# Side-chain changes in a nanobody against a four-helix bundle copper-binding protein

The target is a four-helix bundle copper-binding protein from Cyanobacteriota: MPHQINQSSIDVIVDCAVKCEHCADECIGSMPDCARLCRDCSQMCWTIAGFMSRGSQFIEQVSRACIDICETCAKECETHDNPHCQKCAEACRQSLEVFKKISTVAVGR

The starting nanobody is: QVQLVESGGGLVQAEGSLRLSCLVSGDTSNMDSIGWYRQAPGKQREFVARIFRSGVTSYADSVRGRFTISKDNSKKTLYLQMGSLQPEDTAVYYCRLISDEAYWGQGTQVTVSS

Co-folded model of the target and the binder:
């Protein structure tokens, strides 16, 4: 189990989930590939926020998958000049810092 | 209106270093991100590095570890510290600010000789 999950880390992940939901909705008609990536990222962020809130023994494994998904989503959203994509990309980058810390702590225990 | 003016470009030898500056003027209160792009002759403009409103940074894979983006809010200046430069880094470098509107600077030429 992770030993140092705190509320601020969960808040970062929840913010990412919300921003990715909004970005996916804004992208449906104009940027369907971006919309699909944002939906995937949001779903994973909601899922891991729940795992983190319960102190699940599987947080490290799910965090590794979230790194790949959030990186891909961030790279896609960064290519678009609109505010919702930039905000989503920023939130994904902030979440990546959380996931990398979780993975590092788990390895070093 | 936002204006972006790049400077600091020039000729440098391979493995050398160079620091680009982008002076920002106008209202940036709604800024989402600011960063650098580049365009080599005959190629499409490509992303180099960016700083988001929160201070989180992102780098293209080709420059990660060699380039560092930073900003000085008191001087309203964005910087790109470029190290370990290679001929492939030769390009016009552009400052870009994204807010409700997106802005480009005029560009500054960087030439890396072998």
């Amino acid at each position: 189990m992770p030993h140092q999950i705190n509320q601020s880390s969960i808040d970062v992940i929840v913010d990412c989930a919300v921003k990715c939901e909004h970005c996916a909705d804004e992208c449906i008609g104009s940027m369907p590939d971006c919309a699909r990536l944002c939906r995937d990222c949001s779903q994973m962020c909601w899922t891991i926020a729940g795992f983190m809130s319960r102190g699940s023994q599987f947080i490290e494994q799910v965090s590794r998958a979230c790194i790949d998904i959030c990186e891909t989503c961030a790279k896609e959203c960064e290519t678009h000049d609109n505010p919702h994509c930039q905000k989503c990309a920023e939130a994904c980058r902030q979440s990546l810092e959380v996931f990398k810390k979780i993975s590092t702590v788990a390895v070093g225990r | 209106q936002v204006q972006l003016v790049e400077s600091g470009g020039g000729l440098v030898q391979a493995e050398g270093s160079l620091r680009l500056s982008c002076l920002v003027s106008g209202d940036t209160s709604n800024m989402d991100s600011i960063g650098w792009y580049r365009q080599a002759p005959g190629k499409q403009r490509e992303f180099v590095a960016r700083i988001f409103r929160s201070g989180v940074t992102s780098y293209a894979d080709s420059v990660r570890g060699r380039f560092t983006i930073s900003k000085d809010n008191s001087k309203k200046t964005l910087y790109l510290q470029m190290g370990s430069l290679q001929p492939e880094d030769t390009a016009v470098y552009y400052c870009r600010l994204i807010s409700d509107e997106a802005y480009w600077g005029q560009g500054t030429q960087v030439t890396v000789s072998s």

The site comprises target helix residues Lys75, Glu78, Thr79, Pro83, Gln86, Lys87, Ala89, Glu90, Arg93 and Gln94, with loop residues His80, Asp81 and Asn82. Numbering is sequential along each chain and follows no antibody scheme. All structures and binding outcomes here are computed, not measured. Each candidate is built on and compared with the baseline, the best design so far.

## Ser54Ala + Ile98Phe

According to the prediction, this variant binds worse than the baseline. In CDR2, Ser54 hydrogen-bonds to target Glu90 through both side chain and backbone, while Ile98 in CDR3 rests against target Asp81 and Gln86. The candidate has no reliable pose, so a lost hydroxyl and an oversized ring are both possible causes.

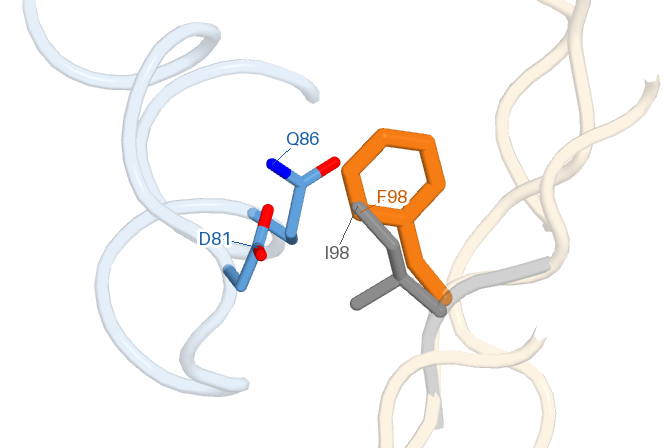
Ile98Phe overlaid on the baseline pose near target Asp81 and Gln86, with the old side chain gray, the new one orange and target residues blue. Here and below, any dashes link polar atoms that lie close in one sampled model; only those that persist from model to model count as bonds in the text.

## Ser33Phe + Ser58Ala

Once these changes are in the sequence, affinity is expected to be lower. Ser33 in CDR1 hydrogen-bonds to target Gln86, and Ser58 in CDR2 to target Glu78 and Arg93. Neither replacement side chain can form such bonds, which may be why the complex cannot be modelled with confidence.

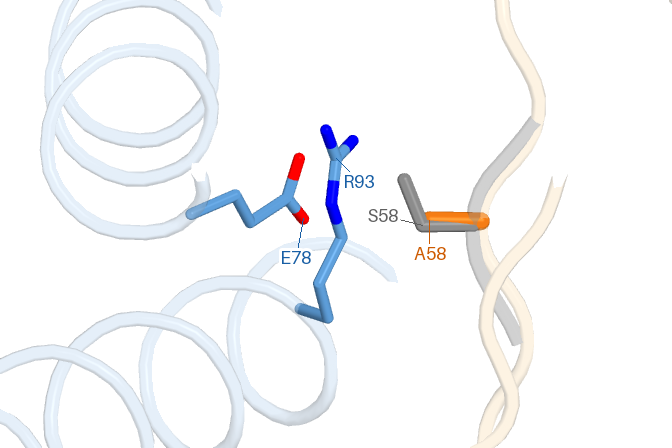
Ser58Ala overlaid on the baseline pose beside target Glu78 and Arg93.

## Ser33Tyr + Ser54Tyr

This pair is predicted to be unfavorable for binding, and its placement is uncertain. Tyrosine retains a hydroxyl but holds it much farther from the backbone, probably too far to reproduce the serines' bonds to target Gln86 and Glu90.

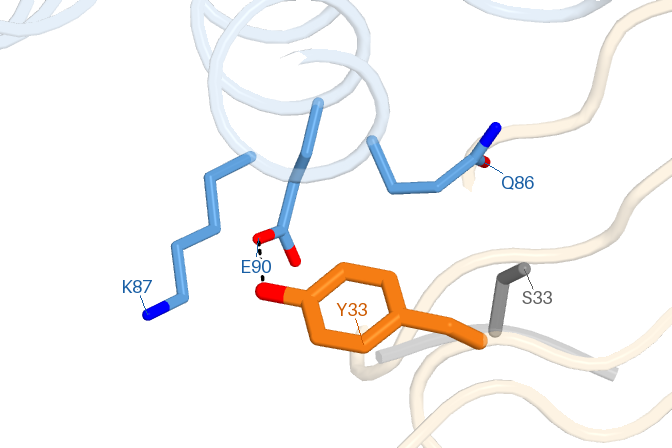
Ser33Tyr with target Gln86, Lys87 and Glu90.

## Phe52Leu + Asp100Glu

For this variant, modelled affinity declines, and no dependable pose emerges. Phe52 in CDR2 lies across target Glu78, Gln86, Ala89 and Glu90, whereas Asp100 in CDR3 only grazes target Pro83. Loss of the broad ring is the likelier cause, although the changes are not tested separately.

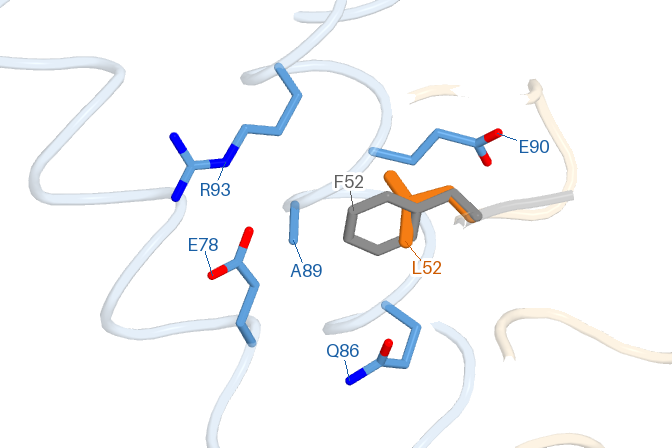
Phe52Leu overlaid on the baseline pose among target Glu78, Gln86, Ala89, Glu90 and Arg93.

## Asp32Val + Arg50Asn

These changes are predicted to strengthen binding greatly. In CDR1, Asp32 touches target Pro83 and forms a salt bridge with Lys87; valine instead packs against Gln86 and Lys87. In CDR2, Arg50 contacts target Glu78 and bonds to its backbone; the shorter asparagine bonds to Gln86. Framework Tyr37 takes over the backbone bond, perhaps because arginine's departure makes room, while Ser54 loses its packing against Glu90. Both changes enter the baseline and share the credit.

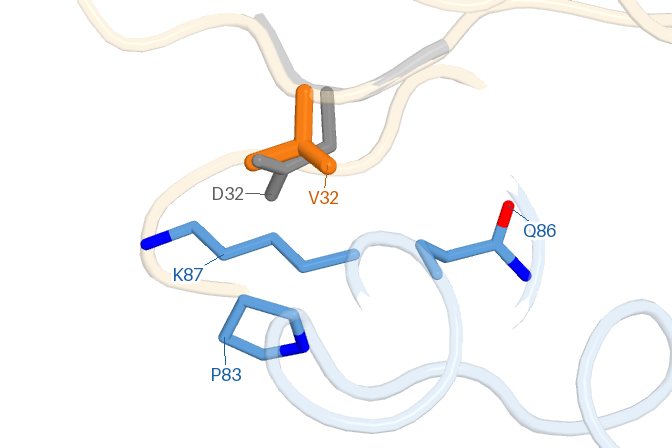
Asp32Val with target Pro83, Gln86 and Lys87.

## Phe52Asp + Ile98Gln

The prediction has this candidate binding far worse than the baseline, without a trustworthy pose. Aspartate replaces the ring with a negative charge near target Glu78 and Glu90. Glutamine puts a polar amide where Ile98 packs against target Asp81, Pro83 and Gln86. Repulsion and lost packing may both contribute.

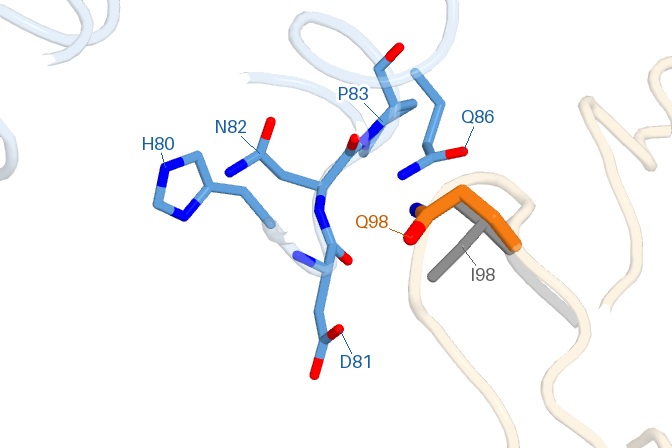
Ile98Gln overlaid on the baseline pose beside target His80, Asp81, Asn82, Pro83 and Gln86.

## Val32Ala + Ile98Val

With these changes, expected affinity is higher. Ala32 touches target Pro83 in place of Gln86 and Lys87, and Val98 keeps isoleucine's partners while adding target Asn82. Binder Ser33 gains packing against Gln86, binder Arg96 bonds to the Glu78 backbone, and binder Arg64 no longer lies near the like-charged target Arg93. The smaller side chains may let the nanobody settle more favorably, and both are carried forward.

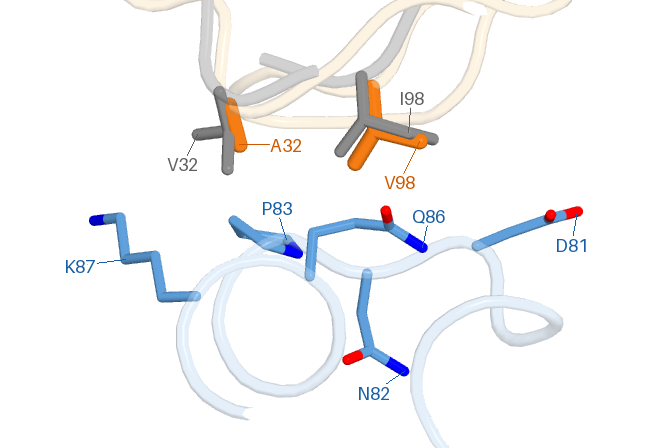
Ile98Val + Val32Ala with target Asp81, Asn82, Pro83, Gln86 and Lys87.

## Ser54Asp + Ser58Glu

This combination is predicted to be strongly unfavorable, and its binding mode is unresolved. Ser54 bonds to target Glu90, and Ser58 to Glu78 and Arg93. Each change sets a carboxylate beside a target glutamate, so repulsion plausibly outweighs any attraction to Arg93.

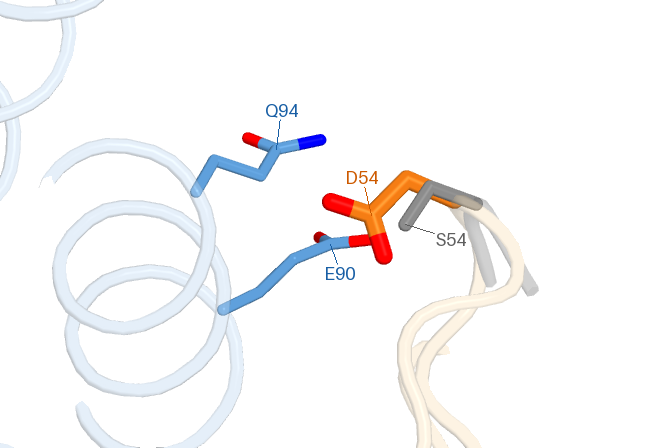
Ser54Asp overlaid on the baseline pose near target Glu90 and Gln94.

## Val98Ile + Ser99Thr

Here computed affinity holds roughly steady. Ile98 meets the same target residues as valine, namely Asp81, Asn82, Pro83 and Gln86, and Thr99 in CDR3, like serine, only brushes Pro83. Framework Trp104 gains a hydrogen bond to Asp81 without evident benefit. Position 98 appears to accept either branched side chain, and the baseline is unchanged.

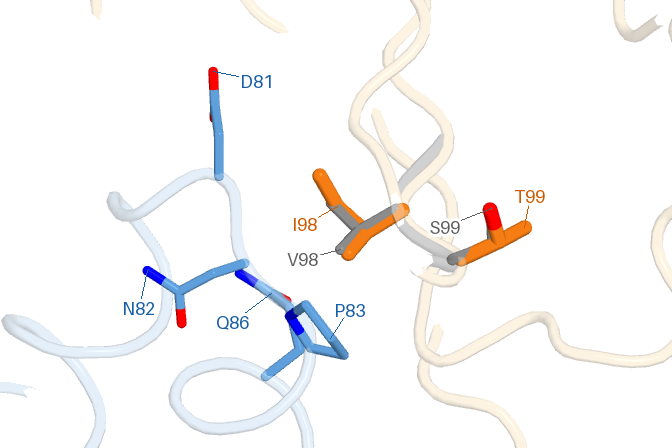
Val98Ile + Ser99Thr with target Asp81, Asn82, Pro83 and Gln86.

## Ala32Val + Arg96Leu

The calculation predicts stronger binding for this pair. Val32 leaves target Pro83 and returns to Gln86 and Lys87. In CDR3, leucine gives up Arg96's salt bridge with target Asp81 and its bond to the Glu78 backbone, packing against Asp81 instead. Binder Trp104 now hydrogen-bonds to Asp81 and Tyr37 to Gln86, although Val98 loses contact with Asn82. Packing and neutral hydrogen bonds seem to repay the lost charge pair, and both changes join the baseline.

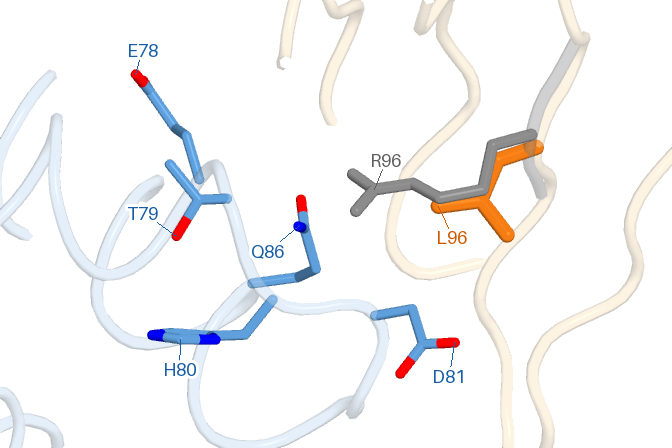
Arg96Leu with target Glu78, Thr79, His80, Asp81 and Gln86.

## Asn30Ser + Phe52Tyr

According to the prediction, this variant binds about as well as the baseline. Position 30 in CDR1 makes no persistent target contact with either residue. Tyr52 stays against target Ala89 and Glu90 and hydrogen-bonds to Glu78, but loses Gln86, while binder Val56 loses its packing against Arg93. The gain and losses may cancel, and neither change is kept.

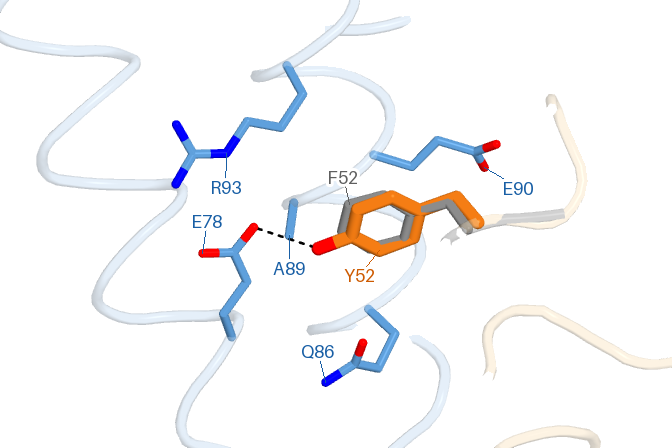
Phe52Tyr with target Glu78, Gln86, Ala89, Glu90 and Arg93.

## Phe52Tyr + Val56Asp

Once these changes are made, predicted affinity is far lower. Tyr52 again bonds to target Glu78 and packs against Ala89 and Glu90, now also against Glu78. In CDR2, Val56 rests on target Arg93, but aspartate forms no salt bridge there and scarcely reaches Gln94. Since tyrosine is tolerated in the preceding candidate, Asp56 is the probable cause, perhaps because its charge finds no partner.

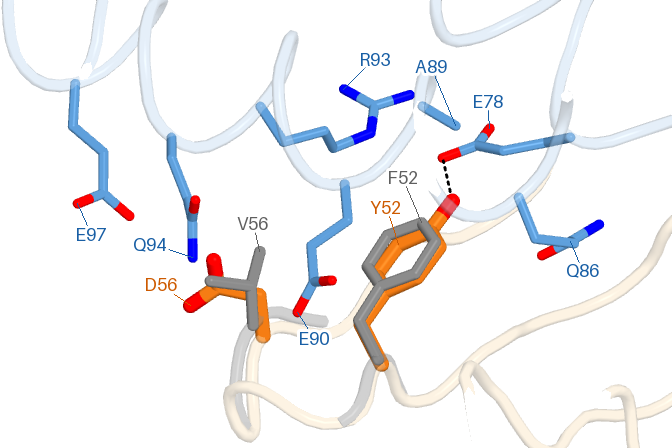
Phe52Tyr + Val56Asp with target Glu78, Gln86, Ala89, Glu90, Arg93, Gln94 and Glu97.

## Ser33Asp + Phe52Ser

This pair is computed to be highly unfavorable for binding and gives no credible pose. Both original residues meet target Gln86. Serine cannot cover the surface that Phe52 spans from there to Ala89 and Glu90, and aspartate replaces Ser33's hydroxyl with a charge that may be costly to bury.

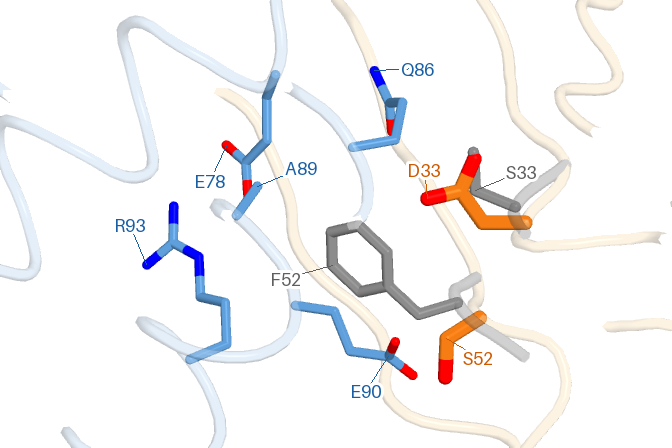
Phe52Ser + Ser33Asp overlaid on the baseline pose, with target Glu78, Gln86, Ala89, Glu90 and Arg93.

## Ser99Asn + Ala102Val

For this candidate, modelled affinity falls sharply. Asn99 skims target Lys87 as well as Pro83. In CDR3, Val102 extends alanine's contact with target Asp81 to Asn82 and Pro83, while binder Val98 loses Asp81. Crowding at the target loop is possible, but the contacts do not explain so large a decline.

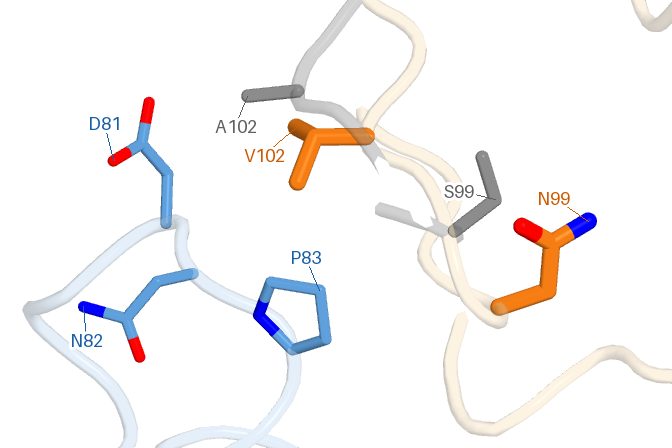
Ala102Val + Ser99Asn with target Asp81, Asn82 and Pro83.

## Val32Ile + Phe52Leu

These changes are predicted to weaken binding greatly, leaving the pose in doubt. Isoleucine adds bulk where Val32 meets target Gln86 and Lys87, and leucine removes the flat ring covering Gln86, Ala89 and Glu90. Leu52 has now accompanied a decline with different partner changes, which implicates it without clearing Ile32.

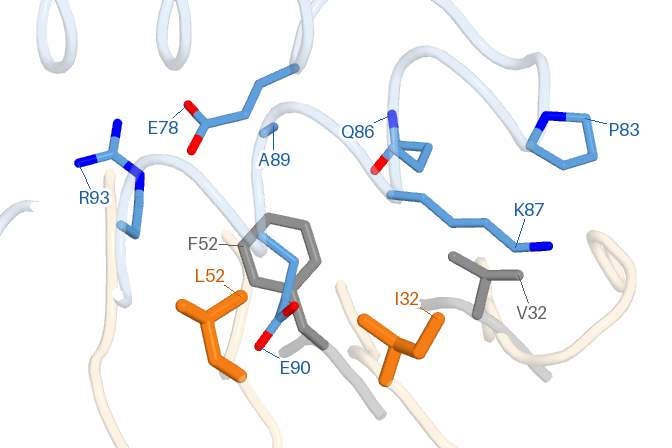
Phe52Leu + Val32Ile with target Glu78, Pro83, Gln86, Lys87, Ala89, Glu90 and Arg93.

## Arg53Ala + Ser58Thr

The prediction is that this variant binds worse than the baseline. Position 53 in CDR2 hardly meets target Glu90 before or after. Thr58 packs against target Glu78 and Arg93 and keeps serine's hydrogen bond to the former, but loses the bond to the latter. Binder Val56 also loses Arg93. The added methyl may disturb this patch, though removing a positive charge near Glu90 could also matter.

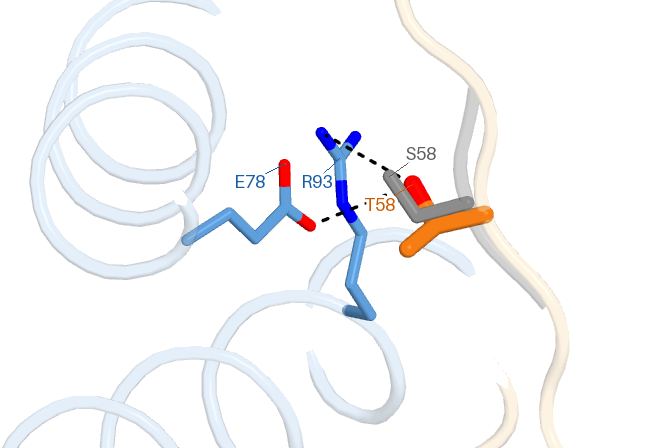
Ser58Thr with target Glu78 and Arg93.

## Phe52Arg + Ser58Thr

With this pair in place, affinity is expected to be much lower, and the complex cannot be placed reliably. Arginine could in principle pair with target Glu78 or Glu90, but it is probably a poor substitute for Phe52's ring over Ala89. Thr58 may again forfeit the bond to target Arg93.

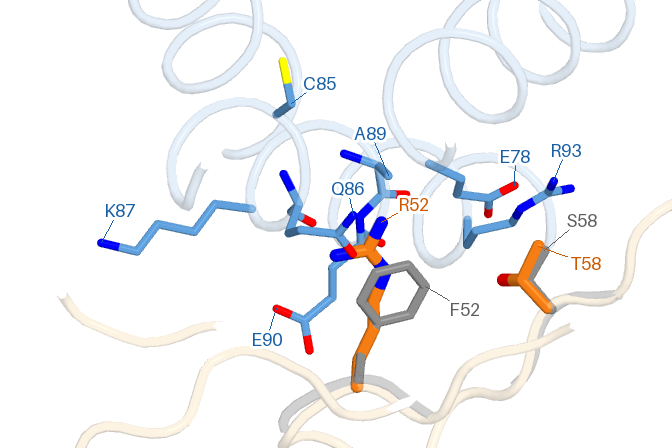
Phe52Arg + Ser58Thr overlaid on the baseline pose, with target Glu78, Cys85, Gln86, Lys87, Ala89, Glu90 and Arg93.

## Asp32Val + Arg50Asn + Arg96Leu + Ile98Val

The best design carries these changes from the start, has a confidently modelled interface and is predicted to bind far better than the starting nanobody: QVQLVESGGGLVQAEGSLRLSCLVSGDTSNMVSIGWYRQAPGKQREFVANIFRSGVTSYADSVRGRFTISKDNSKKTLYLQMGSLQPEDTAVYYCLLVSDEAYWGQGTQVTVSS

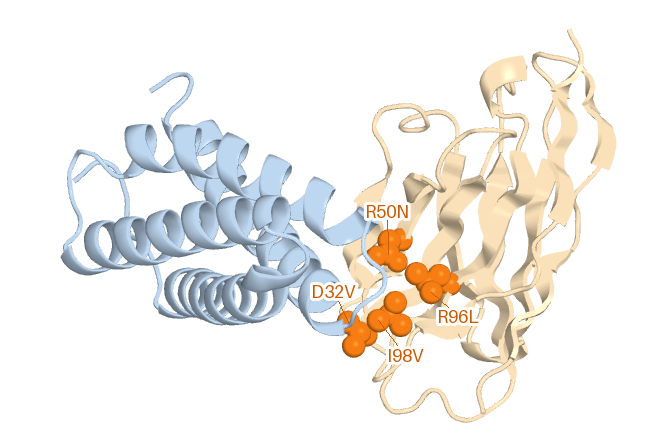
The final complex, with the target pale blue, the nanobody pale orange and side chains that differ from the start as orange spheres.

## What the target wants from a binder

Although the site is rich in charge, the predictions favor mostly neutral partners. An aromatic ring at binder position 52, phenylalanine or tyrosine, covers target Ala89 and Glu90. Around it, small polar residues supply hydrogen bonds: Ser33 and Asn50 to target Gln86, Ser54 to Glu90, and Ser58 to Glu78 and Arg93.

Compact nonpolar side chains suit the remaining loop contacts: valine at 32 against target Gln86 and Lys87, valine at 56 against Arg93, leucine at 96 and alanine at 102 against Asp81, and valine or isoleucine at 98 against Asp81, Pro83 and Gln86. The framework also contributes, with Tyr37 bonding to target Glu78 and Gln86, Phe47 resting on Glu78, Trp104 bonding to Asp81, and Asp61 forming a salt bridge with Lys75.

The predictions disfavor removing the ring at binder position 52, replacing the serines at 33, 54 and 58, introducing acidic residues there or at 56, and enlarging positions 99 and 102 together. Because every candidate pairs two changes, these preferences are firmer for combinations than for single residues.